The target was a response regulator receiver domain-containing protein from Alphaproteobacteria: MKQQLVSIVEDDRFFRESMERLLRSLGYKVHAFPSASQFLSSPHLGETACLIADVNMPGMTGLALYKQLVDTGRRIPTILVTAFPNDIDRARALADGVVLYLAKPVDHSTLTQCLSEILAP

The starting binder was a 121-residue nanobody: EVQLVESGGGLVQPGGSLRLSCAASGSISRILKKAWYRQAPGKGRELVAGILSFGTTNYADSVKGRFTISRDNAKNTLYLQMNSLRPEDTAVYYCAFFGYDESAGGWIYYWGQGTLVTVSS

A model of the two together, with the target as the first chain:
Amino acid sequence: MKQQLVSIVEDDRFFRESMERLLRSLGYKVHAFPSASQFLSSPHLGETACLIADVNMPGMTGLALYKQLVDTGRRIPTILVTAFPNDIDRARALADGVVLYLAKPVDHSTLTQCLSEILAP
Amino acid sequence: EVQLVESGGGLVQPGGSLRLSCAASGSISRILKKAWYRQAPGKGRELVAGILSFGTTNYADSVKGRFTISRDNAKNTLYLQMNSLRPEDTAVYYCAFFGYDESAGGWIYYWGQGTLVTVSS
Repeated sequence: MKQQLVSIVEDDRFFRESMERLLRSLGYKVHAFPSASQFLSSPHLGETACLIADVNMPGMTGLALYKQLVDTGRRIPTILVTAFPNDIDRARALADGVVLYLAKPVDHSTLTQCLSEILAP
Repeated sequence: EVQLVESGGGLVQPGGSLRLSCAASGSISRILKKAWYRQAPGKGRELVAGILSFGTTNYADSVKGRFTISRDNAKNTLYLQMNSLRPEDTAVYYCAFFGYDESAGGWIYYWGQGTLVTVSS
């Protein structure tokens, strides 16, 4: 089985590194990026099987990143995470097709279940 | 070819109930999310209720406590029980599945044609 790539976009170094370690411990290939622009310019963008992105980032937000991917024809299963959840943003994200909108700290069991369904062989 | 066909819409008085059904045919490799969306005249499409393959449900705030999403995986059927209907629930209701399509080589949304629900005194 080819190991599938999870991309993490998160400006907070501590959360980014912690999530990276968790996902690698579950057996996934992981690329982590401190910004949406670095993710979008990555040569591995097209290999991303699942995106985990923080909503609140300097420059491009996670929701704006998702919309740009969809607008350019890339329907990547996407999980948005946020320290500042709100019902309006959640409703918009889910209406636009985001898979999950999760508050930080992220429930690891929900995340693991979702990833296993997205990344099933 | 994948097809989703909604049924159960109609005219109902305020306070009434309807049950929508969505029958799926064709072959989808993996289904991550099944959902009901609605669109009222002159408004954008909004998520009404969704259910992920691992059982997690989500509801629009405006329908919580009144609507219940459910599924019968053996029959490839998705349901929406709508109770205590209000005039503002008037919309075309759409069934949507988010699944992996082998011929497209990626994740796509499959949509039904919609069923009209009118709540009027």

Residues are numbered sequentially along each chain, without an antibody numbering scheme. All structures and effects on binding described here came from computational prediction, and none was measured in a laboratory.

The site combined two helical stretches of the target, around Leu94 and Glu117, with the strand residue Leu100 and loop residues including Pro77, Gly97 and Val99. All three of the nanobody's CDR loops reached it. From the framework, the binder's Tyr37 and Leu47 met the target's Leu94, while its Asp61 and Lys64 lay near like charges on the target, Asp87 and Arg90 respectively.

## Trial 1: R30K/F54L

The binder's Arg30, in CDR1, hydrogen-bonded to the backbone of the target's Ala120, and Phe54, in CDR2, lay against the target's Gln113, Cys114 and Glu117. Upon R30K/F54L, the complex was predicted to form far less readily. Lys30 still bonded to the target's backbone, but Leu54 kept only Glu117, and the binder's Trp107 lost the target's Ile118. Leucine probably covered the helix less well than a flat ring.

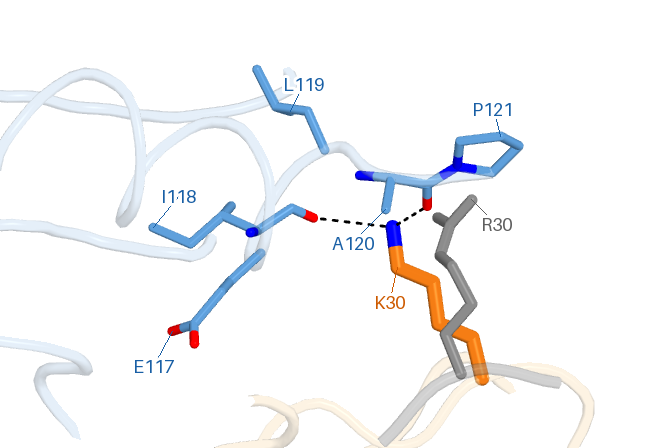
R30K beside the target's Ile118 and Ala120, with the old side chain gray, the new one orange and target residues blue. The close-ups each come from a single predicted structure, whose polar contacts are dashed; the discussion ignores those that don't recur across predictions.

## Trial 2: K33I/G106E

Lys33, in CDR1, only grazed the target's Leu94 and Val98, and Gly106, in CDR3, had no stable contact. Incorporating K33I/G106E was predicted to boost affinity, and this became the best design so far. Ile33 packed against the target's Val99, while Glu106 found no steady partner. Exchanging a charge for a branched hydrocarbon plausibly suited this nonpolar patch, although the two replacements were not separated.

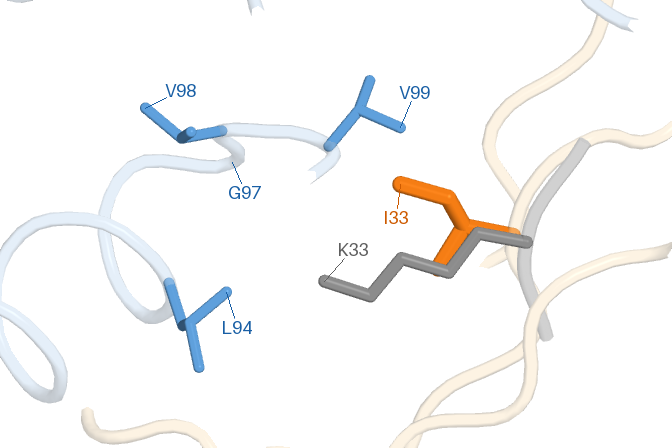
K33I near the target's Leu94, Val98 and Val99.

## Trial 3: L52I/N58T

In CDR2, Leu52 rested on the target's Leu100, and Asn58 touched the target's Leu94 and by now hydrogen-bonded to its Arg90. Under the L52I/N58T variant, the modelled interaction was strongly disfavoured. Ile52 still reached Leu100, but Thr58 lost the hydrogen bond and only brushed its former partners. Threonine may have been too short, or two side chains branching close to the backbone may have strained the loop.

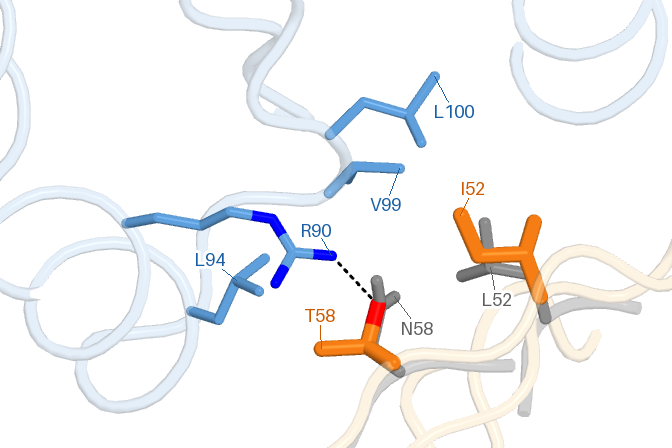
L52I/N58T with the target's Arg90, Leu94 and Leu100.

## Trial 4: F54P/N58H

This pair replaced the binder's Phe54, on the target's Gln113, Cys114 and Glu117, and Asn58, beside the target's Arg90 and Leu94. The variant's affinity was estimated to be far lower than that of the best design so far. The prediction did not settle on a reliable complex, so there were no contacts to interpret. Proline removes the aromatic surface and restricts the backbone, either of which could have hurt.

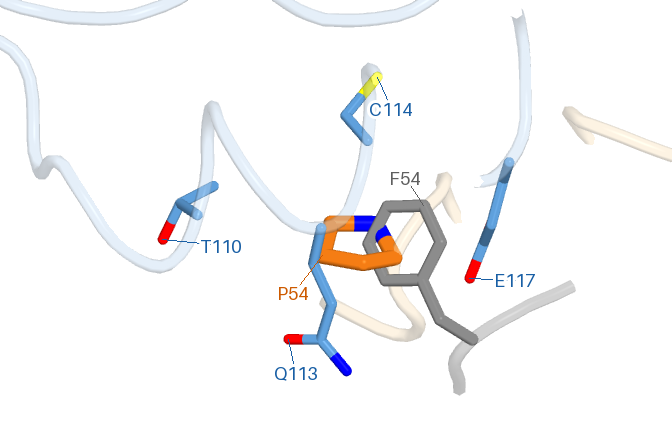
F54P by the target's Gln113, Cys114 and Glu117.

## Trial 5: L32D/S53W

Leu32, in CDR1, packed against the target's Val99 and Ile118, and Ser53, in CDR2, hydrogen-bonded to the target's Glu117. Upon L32D/S53W, the modelled complex formed much less readily. The binder could not be placed with confidence. Aspartate would bring a charge onto a greasy surface, and tryptophan would put a bulky ring where a small hydroxyl had fitted, so both were suspect.

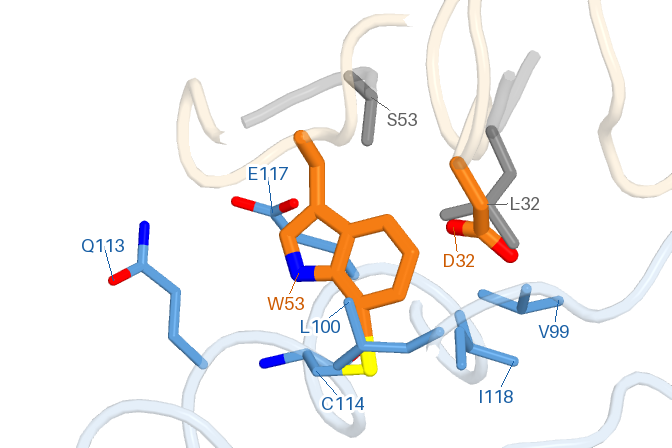
L32D/S53W with the target's Val99, Glu117 and Ile118.

## Trial 6: R30M/F98L

The binder's Arg30 touched the target's Ala120 and bonded to its backbone, while Phe98, in CDR3, sat on the target's Pro77. Incorporating R30M/F98L was expected to reduce affinity sharply. Neither new residue held a steady contact. Methionine cannot donate arginine's side-chain hydrogen bonds, and leucine offers no ring to lay against proline, so two footholds may have gone at once.

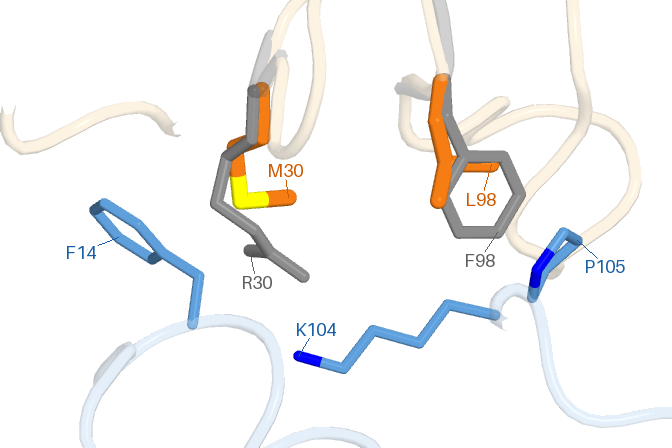
R30M/F98L near the target's Phe14, Lys104 and Pro105, with the old binder laid onto the new pose.

## Trial 7: I33K/N58S

Here the binder's Ile33, on the target's Val99, reverted to lysine, and Asn58, against the target's Arg90 and Leu94, became serine. Under I33K/N58S, the interaction was predicted to be disfavoured. Both new residues only skimmed the target, although the binder's Phe98 gained contact with Val99. This fitted a preference for a nonpolar residue at 33, but shortening residue 58 could also have accounted for the loss.

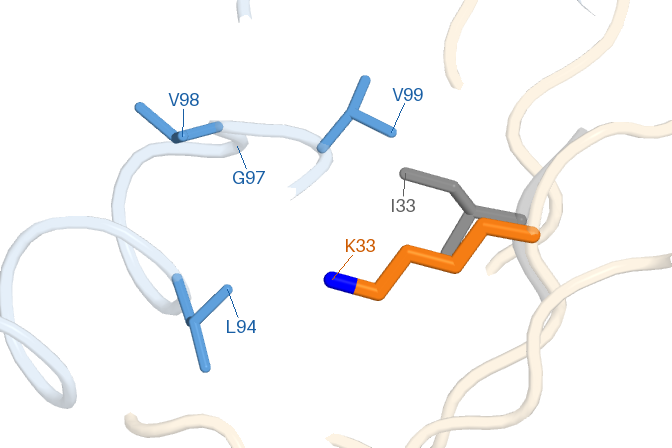
I33K near the target's Leu94, Val98 and Val99.

## Trial 8: L32W/F54Q

The binder's Leu32 lay on the target's Val99 and Ile118, and its Phe54 on the helix bearing Gln113, Cys114 and Glu117. The L32W/F54Q variant's estimated affinity fell well below that of the best design so far. No trustworthy binding arrangement emerged. Tryptophan may have overfilled the space that leucine occupied, while glutamine would offer the helix a flexible polar group in place of a ring.

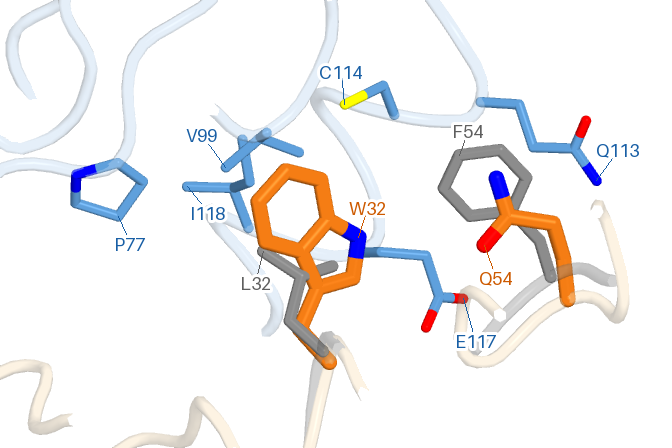
L32W/F54Q with the target's Val99, Cys114, Glu117 and Ile118, the variant laid onto the earlier design's pose.

## Trial 9: W107F/Y109D

In CDR3, Trp107 packed against the target's Pro77 and Ile118, and Tyr109 against the target's Arg75 and Gly97. Upon W107F/Y109D, the complex was computed to form far less readily. Its geometry was too uncertain to read. One ring shrank and the other vanished, which probably removed more packing than an aspartate near Arg75 could repay.

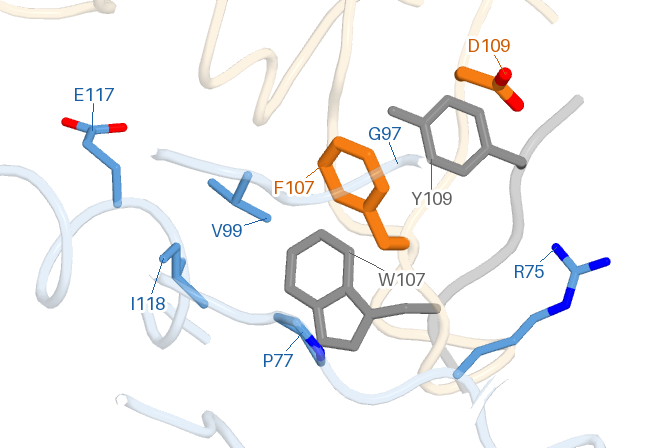
W107F/Y109D with the target's Arg75, Pro77, Gly97 and Ile118.

## Trial 10: S53I/F54Y

The binder's Ser53 hydrogen-bonded to the target's Glu117, and neighbouring Phe54 covered that residue along with Gln113 and Cys114. Incorporating S53I/F54Y was predicted to cut affinity substantially. The model gave no dependable placement. Isoleucine cannot supply serine's hydrogen bond, so the result did not show whether tyrosine alone would have been tolerated at 54.

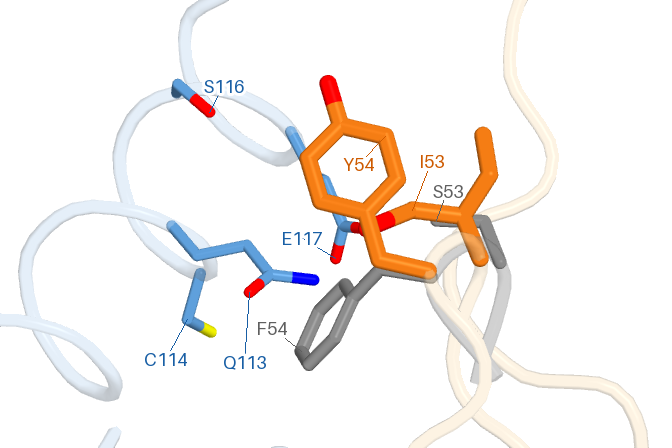
S53I/F54Y beside the target's Gln113, Cys114 and Glu117.

## Trial 11: S53D/Y109F

This trial changed the binder's Ser53, bonded to the target's Glu117, and Tyr109, lying on the target's Arg75 and Gly97. Under S53D/Y109F, the predicted interaction was heavily disfavoured. Phe109 kept the tyrosine's contacts, whereas Asp53 set its negative charge against Glu117. Trading a hydrogen bond for repulsion was the likelier cause.

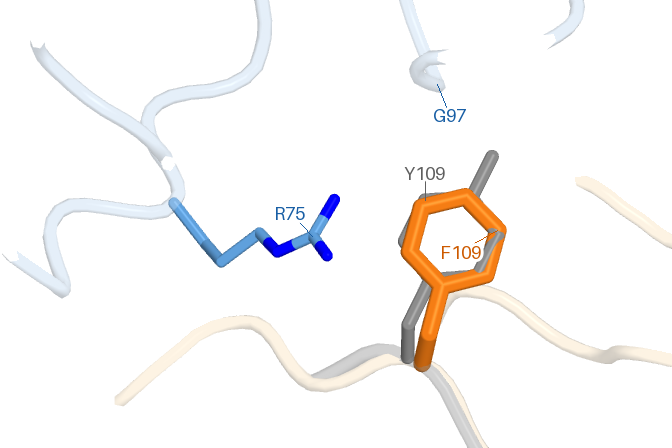
Y109F beside the target's Arg75 and Gly97.

## Trial 12: L52F/Y109W

The binder's Leu52 touched the target's Leu100, and its Tyr109 the target's Arg75 and Gly97. The L52F/Y109W variant's affinity was estimated to be higher than that of the best design so far, which it replaced. Phe52 spanned both Val99 and Leu100, and Trp109 gave up Arg75 but hydrogen-bonded to the backbone of Gly97. Elsewhere, the binder's Leu32 gained the target's Glu117 and Phe98 gained Val99, while Asn58 lost its contacts. Broader nonpolar coverage and the new bond probably outweighed those losses.

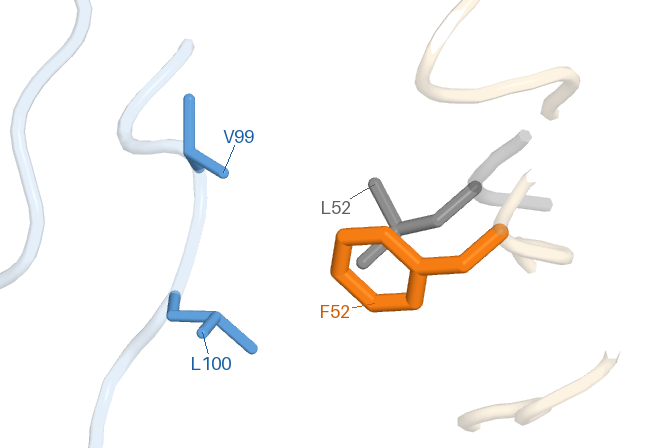
L52F against the target's Val99 and Leu100.

## Trial 13: L32V/I33M

In CDR1, Leu32 now touched the target's Val99, Glu117 and Ile118, with Ile33 also on Val99. Upon L32V/I33M, the complex was expected to form much less readily. No convincing docked structure was obtained. Both replacements were nonpolar, which suggested that shape mattered too: valine has less reach than leucine, and methionine is more flexible than isoleucine.

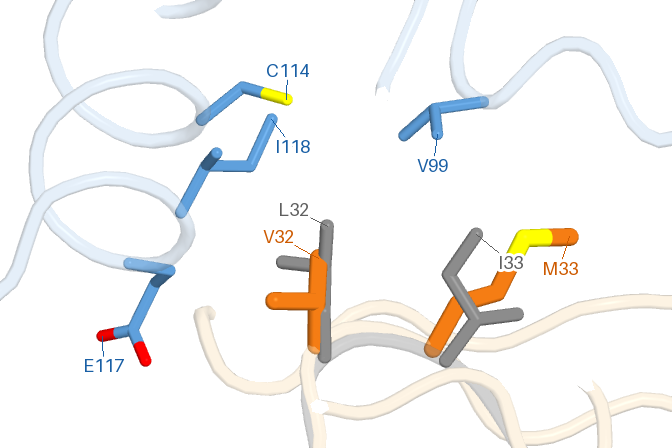
L32V/I33M with the target's Val99, Glu117 and Ile118.

## Trial 14: S53Y/F54L

The binder's Ser53 still bonded to the target's Glu117, and Phe54 still lay on the target's Gln113, Cys114 and Glu117. Incorporating S53Y/F54L greatly reduced the predicted affinity. Tyr53 leaned on Glu117 without a hydrogen bond, and Leu54 only grazed Thr110 and Gln113. The binder's Tyr37 switched its backbone bond from the target's Leu94 to Ala95, and Ile33 lost the target's Val99, as though the added bulk had shifted the whole nanobody.

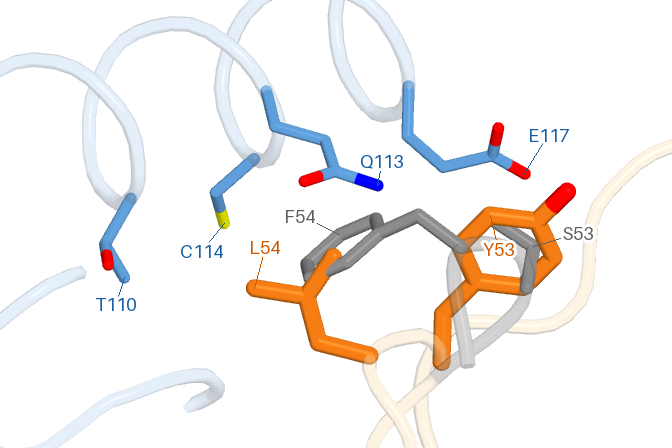
S53Y/F54L with the target's Thr110, Gln113 and Glu117.

## Trial 15: F98W/W109F

In CDR3, Phe98 packed against the target's Pro77 and Val99, and Trp109 bonded to the backbone of the target's Gly97. Under F98W/W109F, the computed interaction was strongly disfavoured. Trp98 made only glancing contact despite its size, perhaps because the double ring fitted poorly. Phe109 stayed on Gly97 but, lacking the indole NH, lost the hydrogen bond.

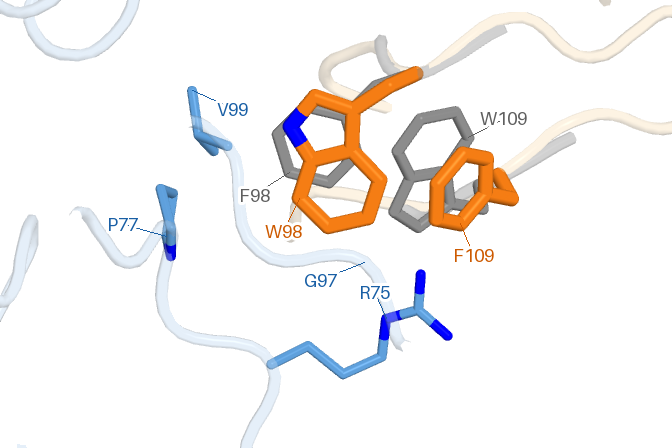
F98W/W109F with the target's Pro77, Gly97 and Val99.

## Trial 16: F98Y/G99K

The binder's Phe98 lay on the target's Pro77 and Val99, while the binder's Gly99 had no lasting contact. The F98Y/G99K variant's estimated affinity exceeded that of the best design so far, and both replacements were kept. Tyr98 packed against Val99 but no longer Pro77, and Lys99 made no steady contact. These contacts did not explain the gain, though replacing glycine may have steadied CDR3.

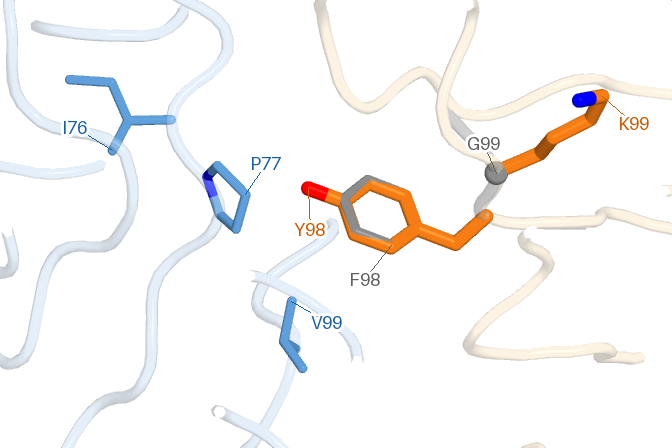
F98Y/G99K near the target's Ile76, Pro77 and Val99.

## Trial 17: F54R/W109S

The binder's Phe54 now rested on the target's Gln113 and Cys114, and Trp109 remained packed against and bonded to the target's Gly97. Upon F54R/W109S, the complex was predicted to form far less readily. The binder's position could not be established. Any attraction between arginine and the target's nearby Glu117 apparently did not make up for losing both aromatic side chains.

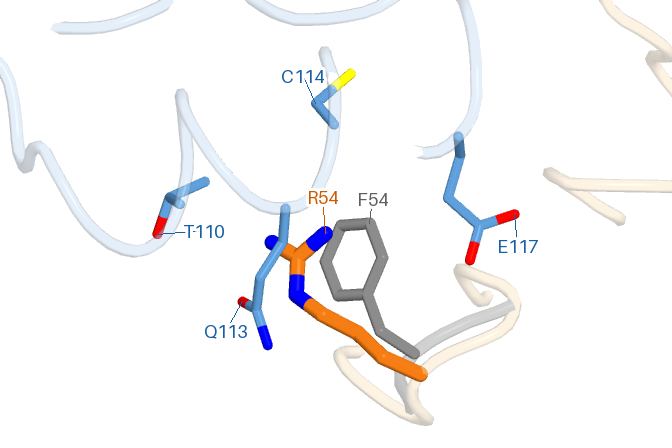
F54R by the target's Gln113, Cys114 and Glu117, with the variant laid onto the earlier design's pose.

## The final design and what the target wants

The best design overall came from trial 16 and carried K33I/L52F/F98Y/G99K/G106E/Y109W: EVQLVESGGGLVQPGGSLRLSCAASGSISRILIKAWYRQAPGKGRELVAGIFSFGTTNYADSVKGRFTISRDNAKNTLYLQMNSLRPEDTAVYYCAFYKYDESAGEWIWYWGQGTLVTVSS

Its predicted binding was far better than that of the starting design, and its interface was modelled with confidence. The binder's Glu106, initially without a partner, now formed a salt bridge with the target's Arg75.

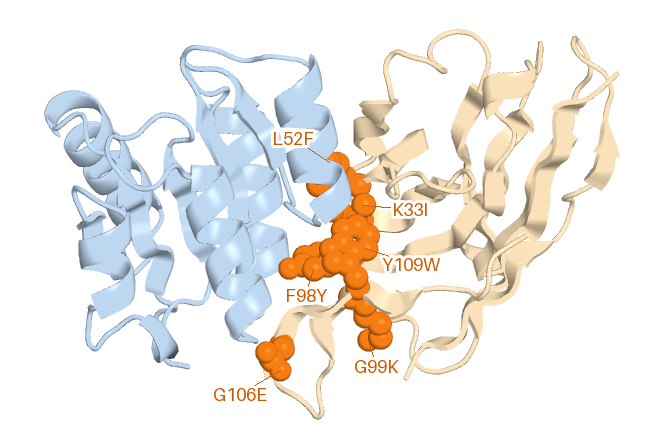
The whole final complex, with the target pale blue, the binder pale orange and side chains that differ from the start as orange spheres.

Because replacements always came in pairs, preferences at single positions remain inferences. The predictions favoured well-fitted nonpolar cover over the target's Val99, Leu100 and Ile118, supplied by the binder's Leu32, Ile33 and Phe52. Around these they favoured rings: Phe54 on the target's Gln113 and Cys114, Tyr98 on its Val99, and Trp107 across its Pro77 and Ile118. The framework's Tyr37 and Leu47, never varied, held the target's Leu94.

The favoured polar contacts were a small hydrogen-bond donor at binder position 53 for the target's Glu117, an acid at 106 for its Arg75, and Arg30 and Trp109 for the backbone of its Ala120 and Gly97. The predictions argued against acid or bulk at 53, charge at 32 or 33, resizing Leu32, giving up Phe54, and shrinking the CDR3 rings or enlarging residue 98 to tryptophan.